Designing an antibody against a Paenibacillus glycosyl hydrolase

The chemical problem at this site was to cover small, nonpolar residues while accommodating the charged ones beside them. On the target, a glycosyl hydrolase family 65 protein from Paenibacillus, or possibly one domain of it, prolines, alanines and glycines lay near three consecutive glutamates and an arginine. Every structure and outcome here was a computer prediction, with nothing measured at the bench.

The target sequence: MAAVLGFAGVNVDGATVRINPSLPQHWQAVELPIVLRGETFRLRISRDEVTVSAAAANSSPVLFTVQDREEEACPPGGVLRLALTTALI

The starting antibody Fv: VH: EVKLVESGGGLVKPGGSLKLSCAASGFTISDKTMSWVRQTPEKRLEWVVSIFIDGSTSYLDSVKGRFTVSRDNARNILYLQMTSLRSEDTAMYFCARTEDKINGPDNAMDVWGAGTSVTVSS VL: DVLMTQTPLSLPVSLGDQASISCRSSQTFDPRIAESLFDWFLQKPGQSPKLLIYKASNRFSGVPDRFSGSGSGTDFTLKISRVEAEDLGVYYCFQTMTFPQTFGGGTKLEIK

Folding the sequences together gives this model.
Amino acid sequence: MAAVLGFAGVNVDGATVRINPSLPQHWQAVELPIVLRGETFRLRISRDEVTVSAAAANSSPVLFTVQDREEEACPPGGVLRLALTTALI
Amino acid sequence: EVKLVESGGGLVKPGGSLKLSCAASGFTISDKTMSWVRQTPEKRLEWVVSIFIDGSTSYLDSVKGRFTVSRDNARNILYLQMTSLRSEDTAMYFCARTEDKINGPDNAMDVWGAGTSVTVSS
Amino acid sequence: DVLMTQTPLSLPVSLGDQASISCRSSQTFDPRIAESLFDWFLQKPGQSPKLLIYKASNRFSGVPDRFSGSGSGTDFTLKISRVEAEDLGVYYCFQTMTFPQTFGGGTKLEIK
């Protein structure tokens, strides 16, 4: 789990969840749950995108940003698909 | 081509039951959030229920316990089982797909069916 | 529940007119959240609703550039720069910030 957290690059900055992933070159994807102040999400991070899936039971939307780009809201039960720019290895 | 086709509507007495179907083509229904939305005779639109990708659901309070949404993933069909029907359930029922496209209309109902009519009357 | 109040309820126009439709939410959300989770639909006569604008200002595929959406927080506006016959119908705003998700009451755009 520690290596997965490091590769996911997830940080909370105020009200926004910031995602800056750095997957090993041969990995296709990684999945992990996150819980933020009682709001539950599942992240899927692949080489070209991040998928955020919010639990239907969540009470409020949460803002996400990938690679410090435009913030997007993920509502209860919602799904965000956020593109990754290919990083140099 | 992405397409949704509803069926199963009709005339039913109060307290009765109906099961609506929504046949999907051009995409896999288990990959998207699917919803039922109804339009009353007064032309008001009302969200009824969503079934999310993980199979969890959220219902309008007034239908909770009476309506059940489900999917048959093998046949690519969304269902709405309605029981204990009331006159206020009279509406045109639409199914809708929520899109999650990268840099597109994520969390928006981008495809709707033509609807199926439900009339609850004595 | 979040109530979405549309004005006007009926908007008679001549073809070529500019049209403006307003939608106000009953609750205040972070402006970044509200604009991300706000949509407009058009229901033409005899048809189902169709997505017109998503995330307050983004035109859906195939929507002409005479349609523009704006706003955040509690107040949202849909504008049509030059109304054409194909634009007639009922416009609905919609919020997905909380359950139940809710539509506005509709604005009927019709010929004067």
């Amino acid at each position: 789990m520690a290596a997965v957290l490091g590769f996911a690059g997830v940080n909370v900055d105020g009200a926004t969840v910031r995602i800056n992933p750095s997957l090993p070159q041969h990995w296709q994807a990684v999945e992990l749950p996150i819980v933020l102040r009682g709001e539950t999400f599942r992240l899927r991070i692949s080489r070209d995108e991040v998928t955020v899936s919010a639990a239907a039971a969540n009470s409020s939307p949460v803002l996400f940003t990938v690679q410090d780009r435009e913030e997007e809201a993920c509502p209860p039960g919602g799904v965000l698909r956020l593109a990754l720019t290919t990083a140099l290895i | 081509e992405v397409k949704l086709v509803e069926s199963g509507g009709g005339l039913v007495k109060p307290g009765g039951s109906l099961k609506l179907s929504c046949a999907a083509s051009g995409f896999t229904i288990s990959d998207k959030t699917m919803s039922w939305v109804r339009q009353t005779p007064e032309k008001r639109l009302e969200w009824v229920v969503s079934i999310f990708i993980d199979g969890s659901t959220s219902y309008l309070d007034s239908v909770k316990g009476r309506f059940t949404v489900s999917r048959d993933n093998a046949r690519n069909i969304l269902y709405l089982q309605m029981t204990s029907l009331r006159s206020e359930d009279t509406a045109m029922y639409f199914c809708a797909r929520t899109e999650d496209k990268i840099n597109g209309p994520d969390n928006a109902m981008d495809v709707w069916g033509a609807g199926t009519s439900v009339t609850v009357s004595s | 529940d979040v109530l979405m109040t549309q004005t006007p309820l009926s908007l008679p126009v001549s073809l070529g007119d500019q049209a403006s439709i307003s939608c106000r939410s009953s609750q205040t959300f972070d402006p970044r959240i509200a604009e991300s989770l706000f949509d407009w639909f058009l229901q033409k006569p005899g048809q189902s609703p169709k997505l017109l604008i998503y995330k307050a200002s983004n035109r859906f595929s195939g929507v002409p550039d005479r349609f523009s959406g704006s706003g955040s927080g509690t107040d949202f506006t849909l504008k049509i720069s030059r109304v054409e016959a194909e634009d007639l119908g009922v416009y609905y705003c919609f919020q997905t910030m909380t359950f139940p998700q809710t539509f506005g009451g509709g604005t009927k755009l019709e010929i004067k």

HC and LC denote the antibody's heavy and light chains, each numbered sequentially. Each candidate was made from, and compared with, the best design so far, called the parent sequence.

1. The first candidate was HC F52N/LC R32T. HC F52, in CDR-H2, had rested on target A56 and G77, while LC R32, in CDR-L1, had touched target L63 and formed a salt bridge with E71. Predicted affinity fell. The asparagine hydrogen-bonded to the backbone of target G77 and touched V79, but the threonine held no steady contact, and the antibody shifted. The new contacts apparently did not repay those lost.

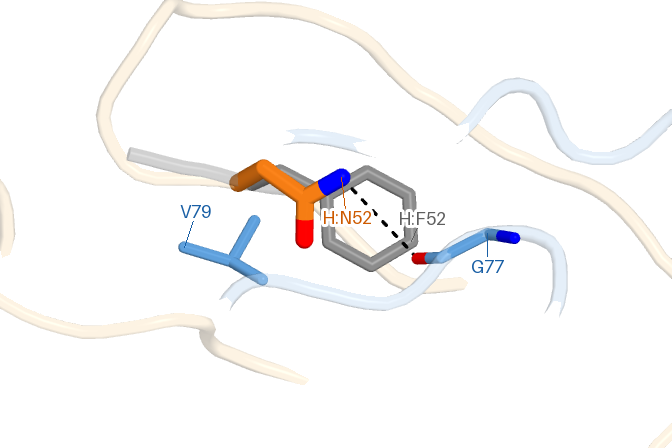
HC F52N near target G77 and V79, with the old binder laid onto the new pose, the old side chain gray, the new one orange and target residues blue. The close-ups each come from a single predicted structure, whose polar contacts are dashed; only those that persist from model to model count as bonds in the text.

2. HC F52Y/LC L37W enlarged both that phenylalanine and a CDR-L1 leucine that lay against target P61, A73 and P75. The pair was predicted to be strongly deleterious. No reliable pose emerged, so crowding by either ring remained only a guess.

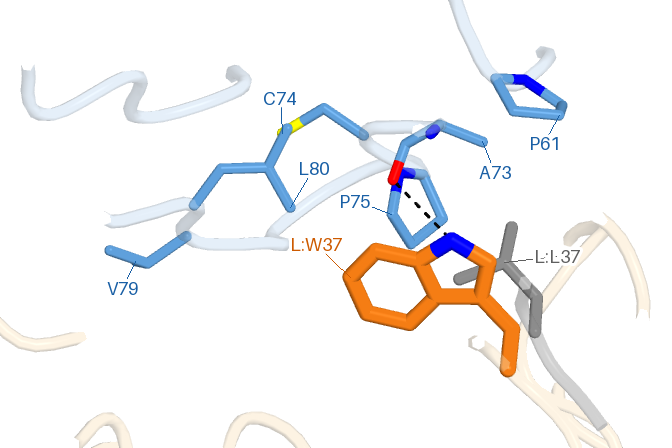
LC L37W with target P61, A73, P75 and L80.

3. LC L37W/T96Y combined the same tryptophan with a substitution in CDR-L3, where threonine had grazed target P75. This candidate was predicted to bind much worse. The tyrosine still only grazed P75. The tryptophan reached target L80 and hydrogen-bonded to the A73 backbone but left P61, and the salt bridge from LC K55 to target E72 disappeared. The indole may have been too large, though it was never tested alone.

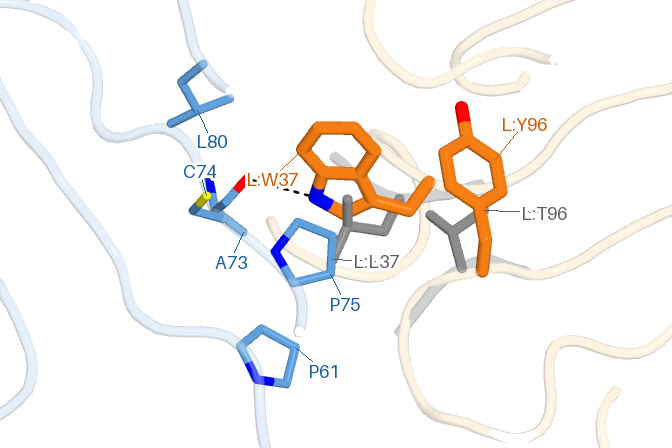
LC L37W/T96Y with target P61, A73, P75 and L80.

4. HC D31I replaced a CDR-H1 aspartate that had no steady contact with the target. The substitution was predicted to be beneficial and entered the parent sequence. Isoleucine made no steady contact either, and HC D100 lost its packing on target R81, so the contacts did not explain the gain.

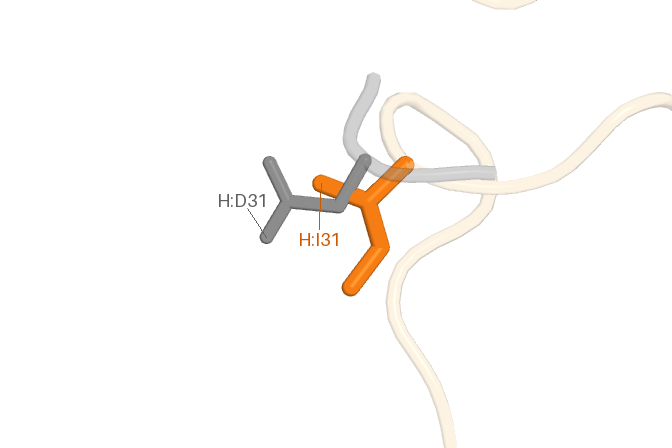
HC D31I, with no target residue close enough to draw.

5. HC S56K/LC S36W exchanged two serines, which had brushed target A56 from CDR-H2 and target A73 from CDR-L1, respectively. Predicted affinity fell sharply. The lysine found no steady partner, the tryptophan lay across target E70, E71 and E72, and the pose moved. Covering carboxylates with a ring could have been costly, but so could lengthening HC 56.

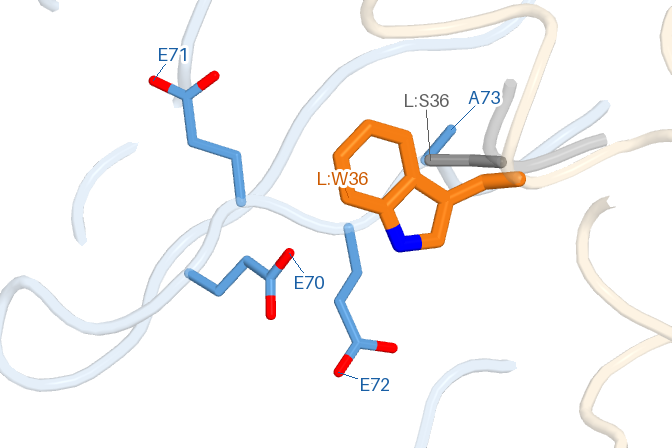
LC S36W with target E70, E71, E72 and A73.

6. HC S56I changed only the serine near target A56. It was computed to be highly unfavorable, although isoleucine packed on A56 and HC D100 regained target R81. The contacts offered no explanation. Both replacements were larger than serine, so this position perhaps needed a small side chain.

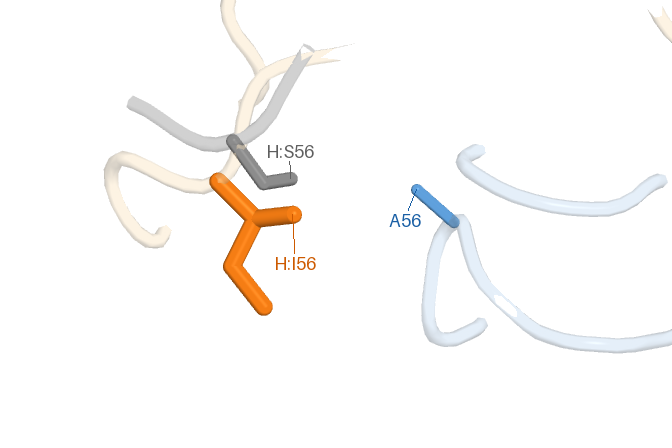
HC S56I beside target A56.

7. LC R32K/L37F altered the arginine paired with target E71 and the leucine on target P61, A73 and P75. The candidate was predicted to bind far worse. Phenylalanine kept all three neighbors, while lysine kept target L63 but lost the salt bridge. Arginine's reach and forked head may have mattered beyond its charge, or the ring may have fitted poorly.

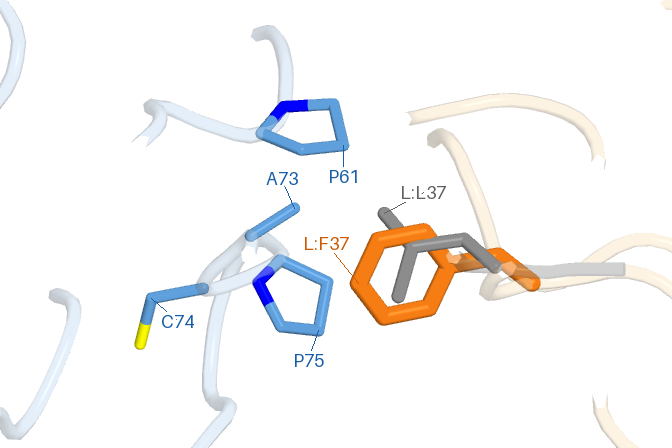
LC L37F with target P61, A73 and P75.

8. LC I33E/L37D put acids at two CDR-L1 positions that together had covered target P61, L63, A73 and P75. Predicted affinity dropped steeply, and the complex could not be modelled with confidence. Burying carboxylates against a nonpolar patch, close to the target's own glutamates, was a plausible cause.

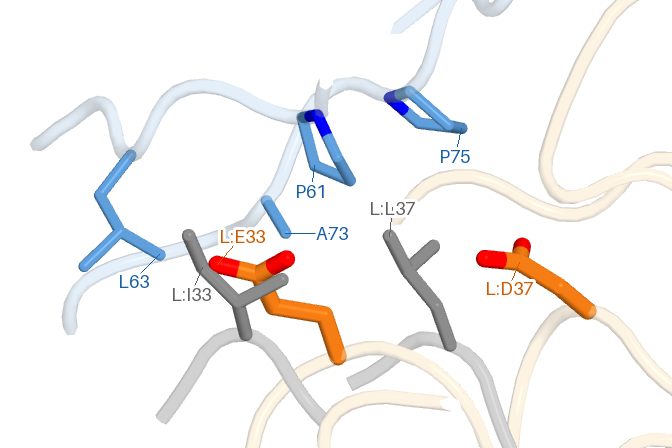
LC I33E/L37D with target P61, L63, A73 and P75.

9. HC D100Y/LC R32F replaced a CDR-H3 aspartate that touched target V79, along with the arginine on target L63 and E71. The combination was computed to be very unfavorable and gave no trustworthy pose. Phenylalanine could not have kept the salt bridge, and every candidate lacking LC R32 had fared worse, though always with a second substitution.

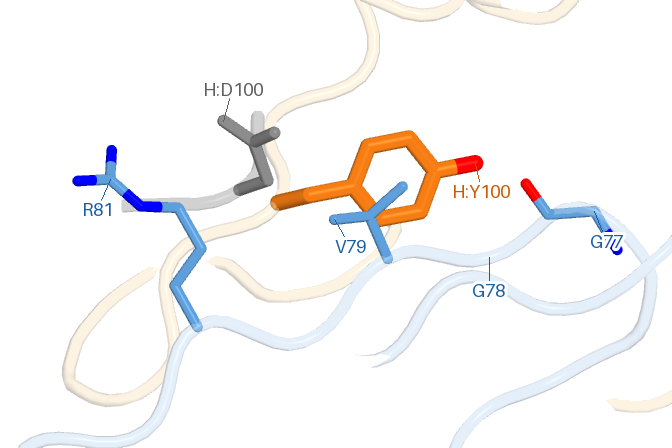
HC D100Y, laid onto the earlier design's pose, with target G77, G78, V79 and R81.

10. HC T33K lengthened a CDR-H1 residue that had only skimmed target G77. The substitution was predicted to be deleterious. Lysine skimmed the same glycine, so the contacts revealed little; a charge with no acidic partner may have been the cost.

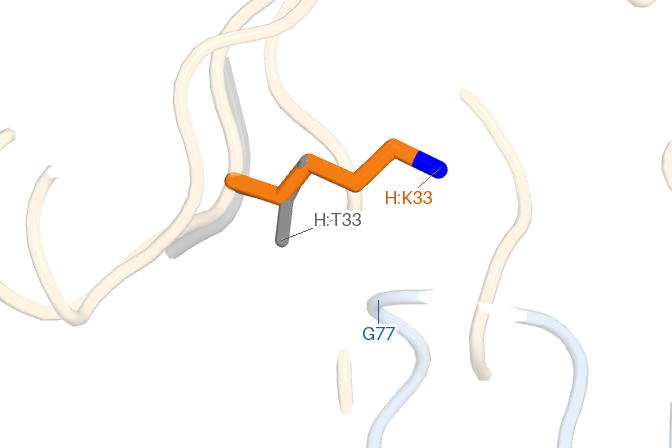
HC T33K near target G77.

11. HC F52M/I102Q changed the ring on target A56 and G77 and a CDR-H3 isoleucine on target E49 and R81. Predicted affinity held about level, and the parent sequence stayed. Methionine kept both of the ring's contacts, suggesting that aromaticity was dispensable there. Glutamine moved to target L82 and hydrogen-bonded to the A83 backbone, perhaps trading one set of contacts for another.

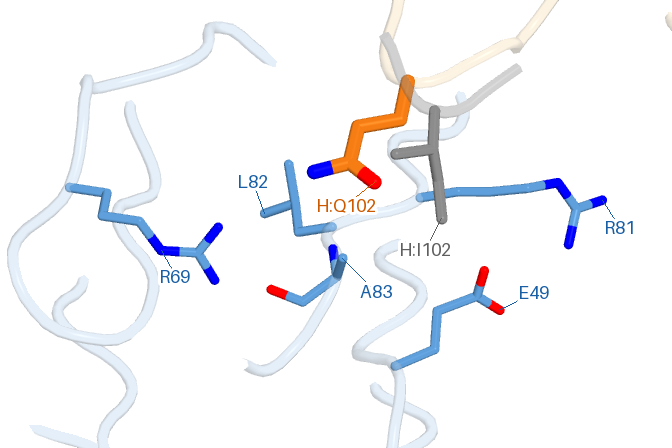
HC I102Q with target E49, R81, L82 and A83.

12. HC D100Y/LC S36K revisited the aspartate on target V79 and the serine at the edge of target A73. This candidate was predicted to bind better and became the parent sequence. Tyrosine packed on target V79 and R81, while lysine packed on A73 and formed a salt bridge with E70. Either could have supplied the gain. Tyrosine's acceptance here cast further suspicion on LC R32F in candidate 9.

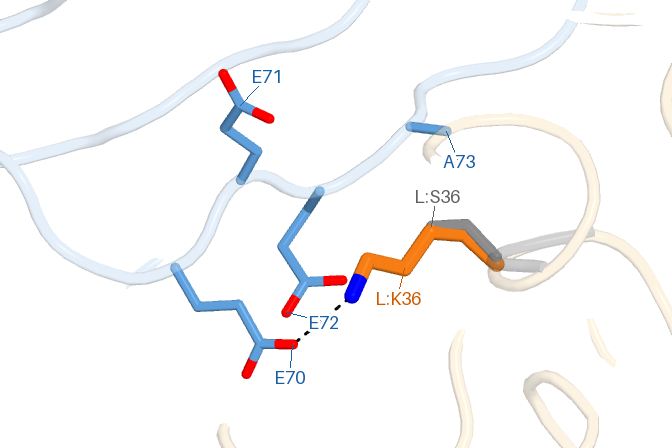
LC S36K with target E70, E71, E72 and A73.

13. HC I102P put proline where isoleucine had touched target E49, R81 and A83. The substitution was predicted to be neutral and was not kept. Proline retained only R81, implying that the other two contacts contributed little.

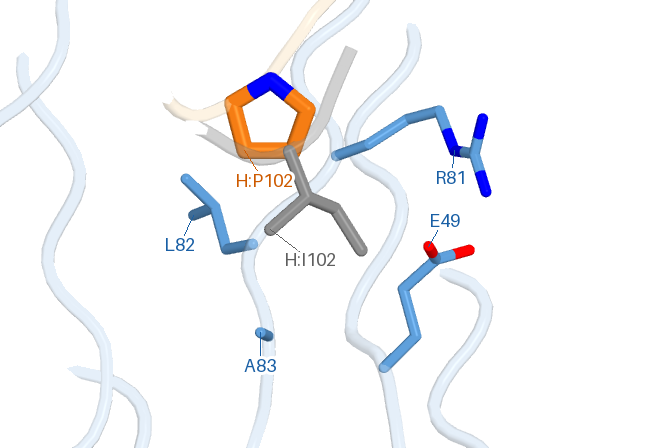
HC I102P with target E49, R81, L82 and A83.

14. HC Y100A/LC K36N removed the tyrosine on target V79 and R81 and the lysine on target E70 and A73. Predicted affinity scarcely moved, leaving the parent sequence in place. Alanine still touched V79 and R81; asparagine gave up the salt bridge but touched target E72 and hydrogen-bonded to the A73 backbone. The earlier gain may thus have come from removing an aspartate, or from contacts that could be made in several ways.

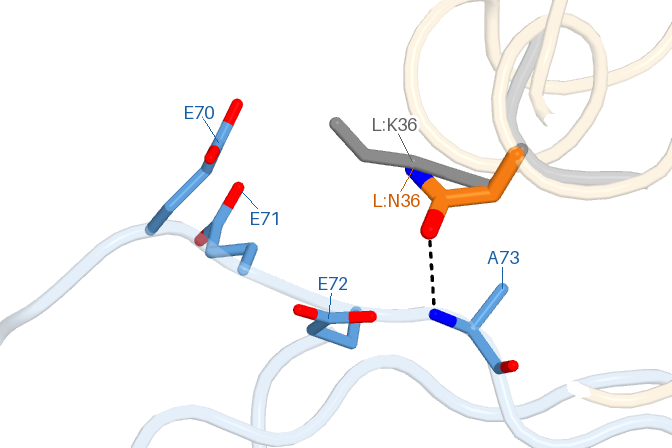
LC K36N with target E70, E71, E72 and A73.

15. LC D30L/M97L altered two marginal residues, the aspartate near target L63 and the methionine near target P61 and P76. The pair was computed to be neutral and was set aside. LC L30 brushed target A15 and LC L97 packed on P61, while HC I102 lost target E49. These small exchanges at the rim apparently added little.

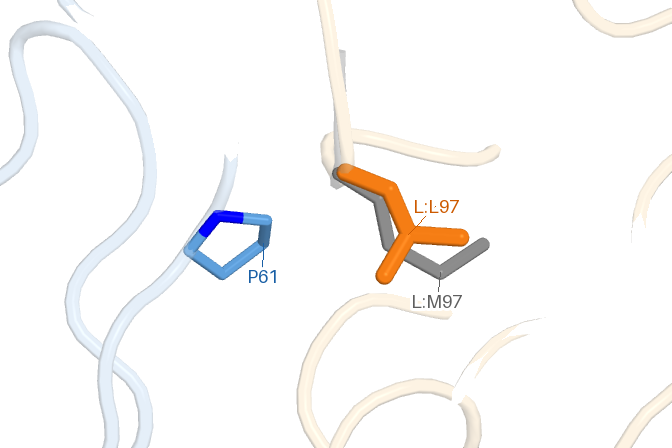
LC M97L beside target P61.

16. HC D106Y/N107Y changed adjacent CDR-H3 residues. The aspartate had sat near the like charge of target E72, and the asparagine had touched target P75 and hydrogen-bonded to the V79 backbone. The candidate was predicted to bind about as well as the parent sequence, which was retained. Neither tyrosine held a steady contact, and LC K36 lost target E70. Relieved repulsion and new hydrogen bonds from HC N103 to the backbone of target R81 and A83 may have compensated.

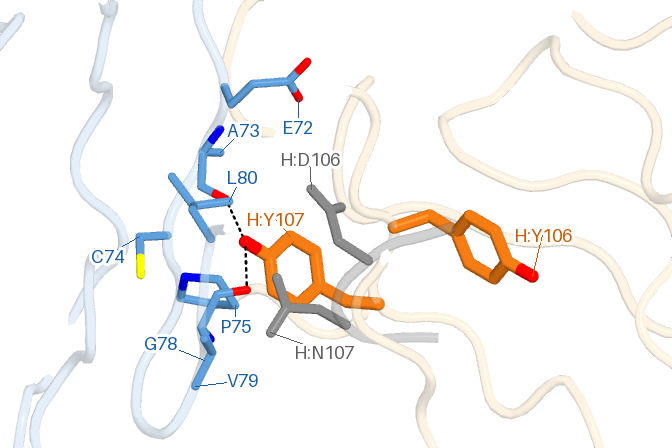
HC D106Y/N107Y with target E72, P75, V79 and L80.

17. HC N107D/LC F99L replaced that same asparagine and a CDR-L3 phenylalanine resting on target P76. Predicted affinity was essentially unchanged, so neither substitution was adopted. Aspartate kept target P75 but lost the hydrogen bond to V79, and leucine covered target P76 and A56. LC K36 again lost target E70, suggesting that neither polar link was indispensable.

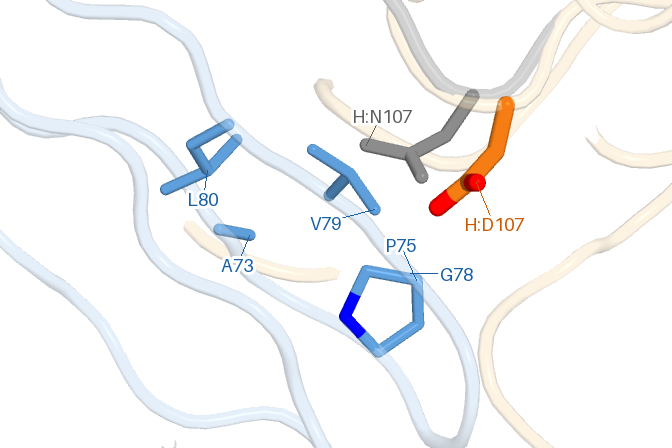
HC N107D with target P75, G78, V79 and L80.

18. LC E35R/T96I reversed a CDR-L1 charge that had no steady target contact and replaced the threonine grazing target P75. Predicted affinity rose, and both substitutions were carried forward. Isoleucine packed on P75, as the tyrosine of candidate 3 had not. Arginine made no steady contact, but neighboring LC K36 gained a salt bridge to target E72. Closer nonpolar packing and a more positive loop facing the glutamates were both plausible reasons, and the two were not separated.

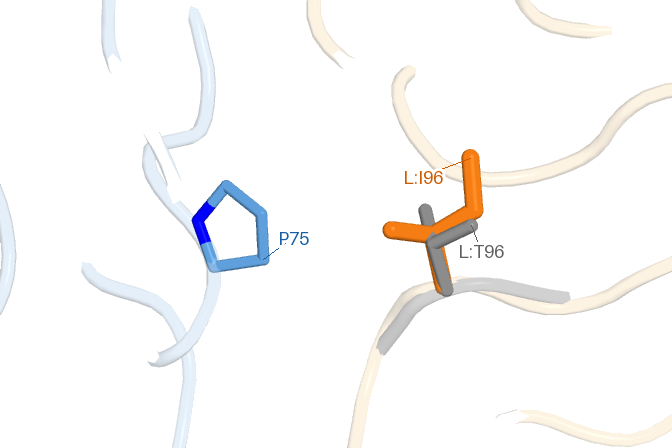
LC T96I beside target P75.

Candidate 18 was the best design overall, carrying HC D31I/D100Y and LC E35R/S36K/T96I. It was predicted to bind far better than the starting antibody, and its interface was modelled with confidence.

The final sequence: VH: EVKLVESGGGLVKPGGSLKLSCAASGFTISIKTMSWVRQTPEKRLEWVVSIFIDGSTSYLDSVKGRFTVSRDNARNILYLQMTSLRSEDTAMYFCARTEYKINGPDNAMDVWGAGTSVTVSS VL: DVLMTQTPLSLPVSLGDQASISCRSSQTFDPRIARKLFDWFLQKPGQSPKLLIYKASNRFSGVPDRFSGSGSGTDFTLKISRVEAEDLGVYYCFQIMTFPQTFGGGTKLEIK

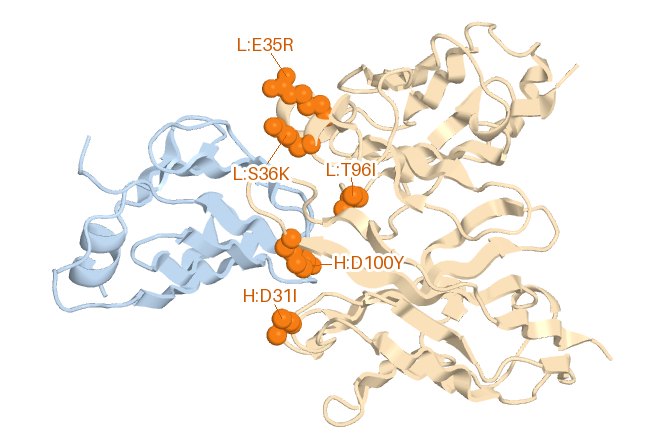
The final complex, with the target pale blue, the binder pale orange and side chains differing from the start shown as orange spheres.

What, then, did this target want? The predictions favored aliphatic side chains on its nonpolar patch: LC I33 and L37 over target P61 and A73, and LC I96 on P75. They also favored positive charge facing its glutamates, with LC R32 on target E71, LC K55 on E72 and LC K36 on E70 and E72, although a candidate with asparagine at LC 36 did about as well. Nonpolar packing from HC 52 on target A56 and G77, and from LC 99 on P76, completed the interface without seeming to require rings. CDR-H3, along target V79 and R81, tolerated varied side chains, and at HC 31 isoleucine was favored over aspartate for reasons unseen.

The predictions argued against isoleucine at HC 56 and lysine at HC 33, each tested alone. On the evidence of paired substitutions, they also disfavored replacing LC R32, placing rings at LC 37, and putting acids at LC 33 and 37. Overall, they favored a snug nonpolar fit bordered by complementary charge, and extra contacts alone were no guarantee of higher predicted affinity.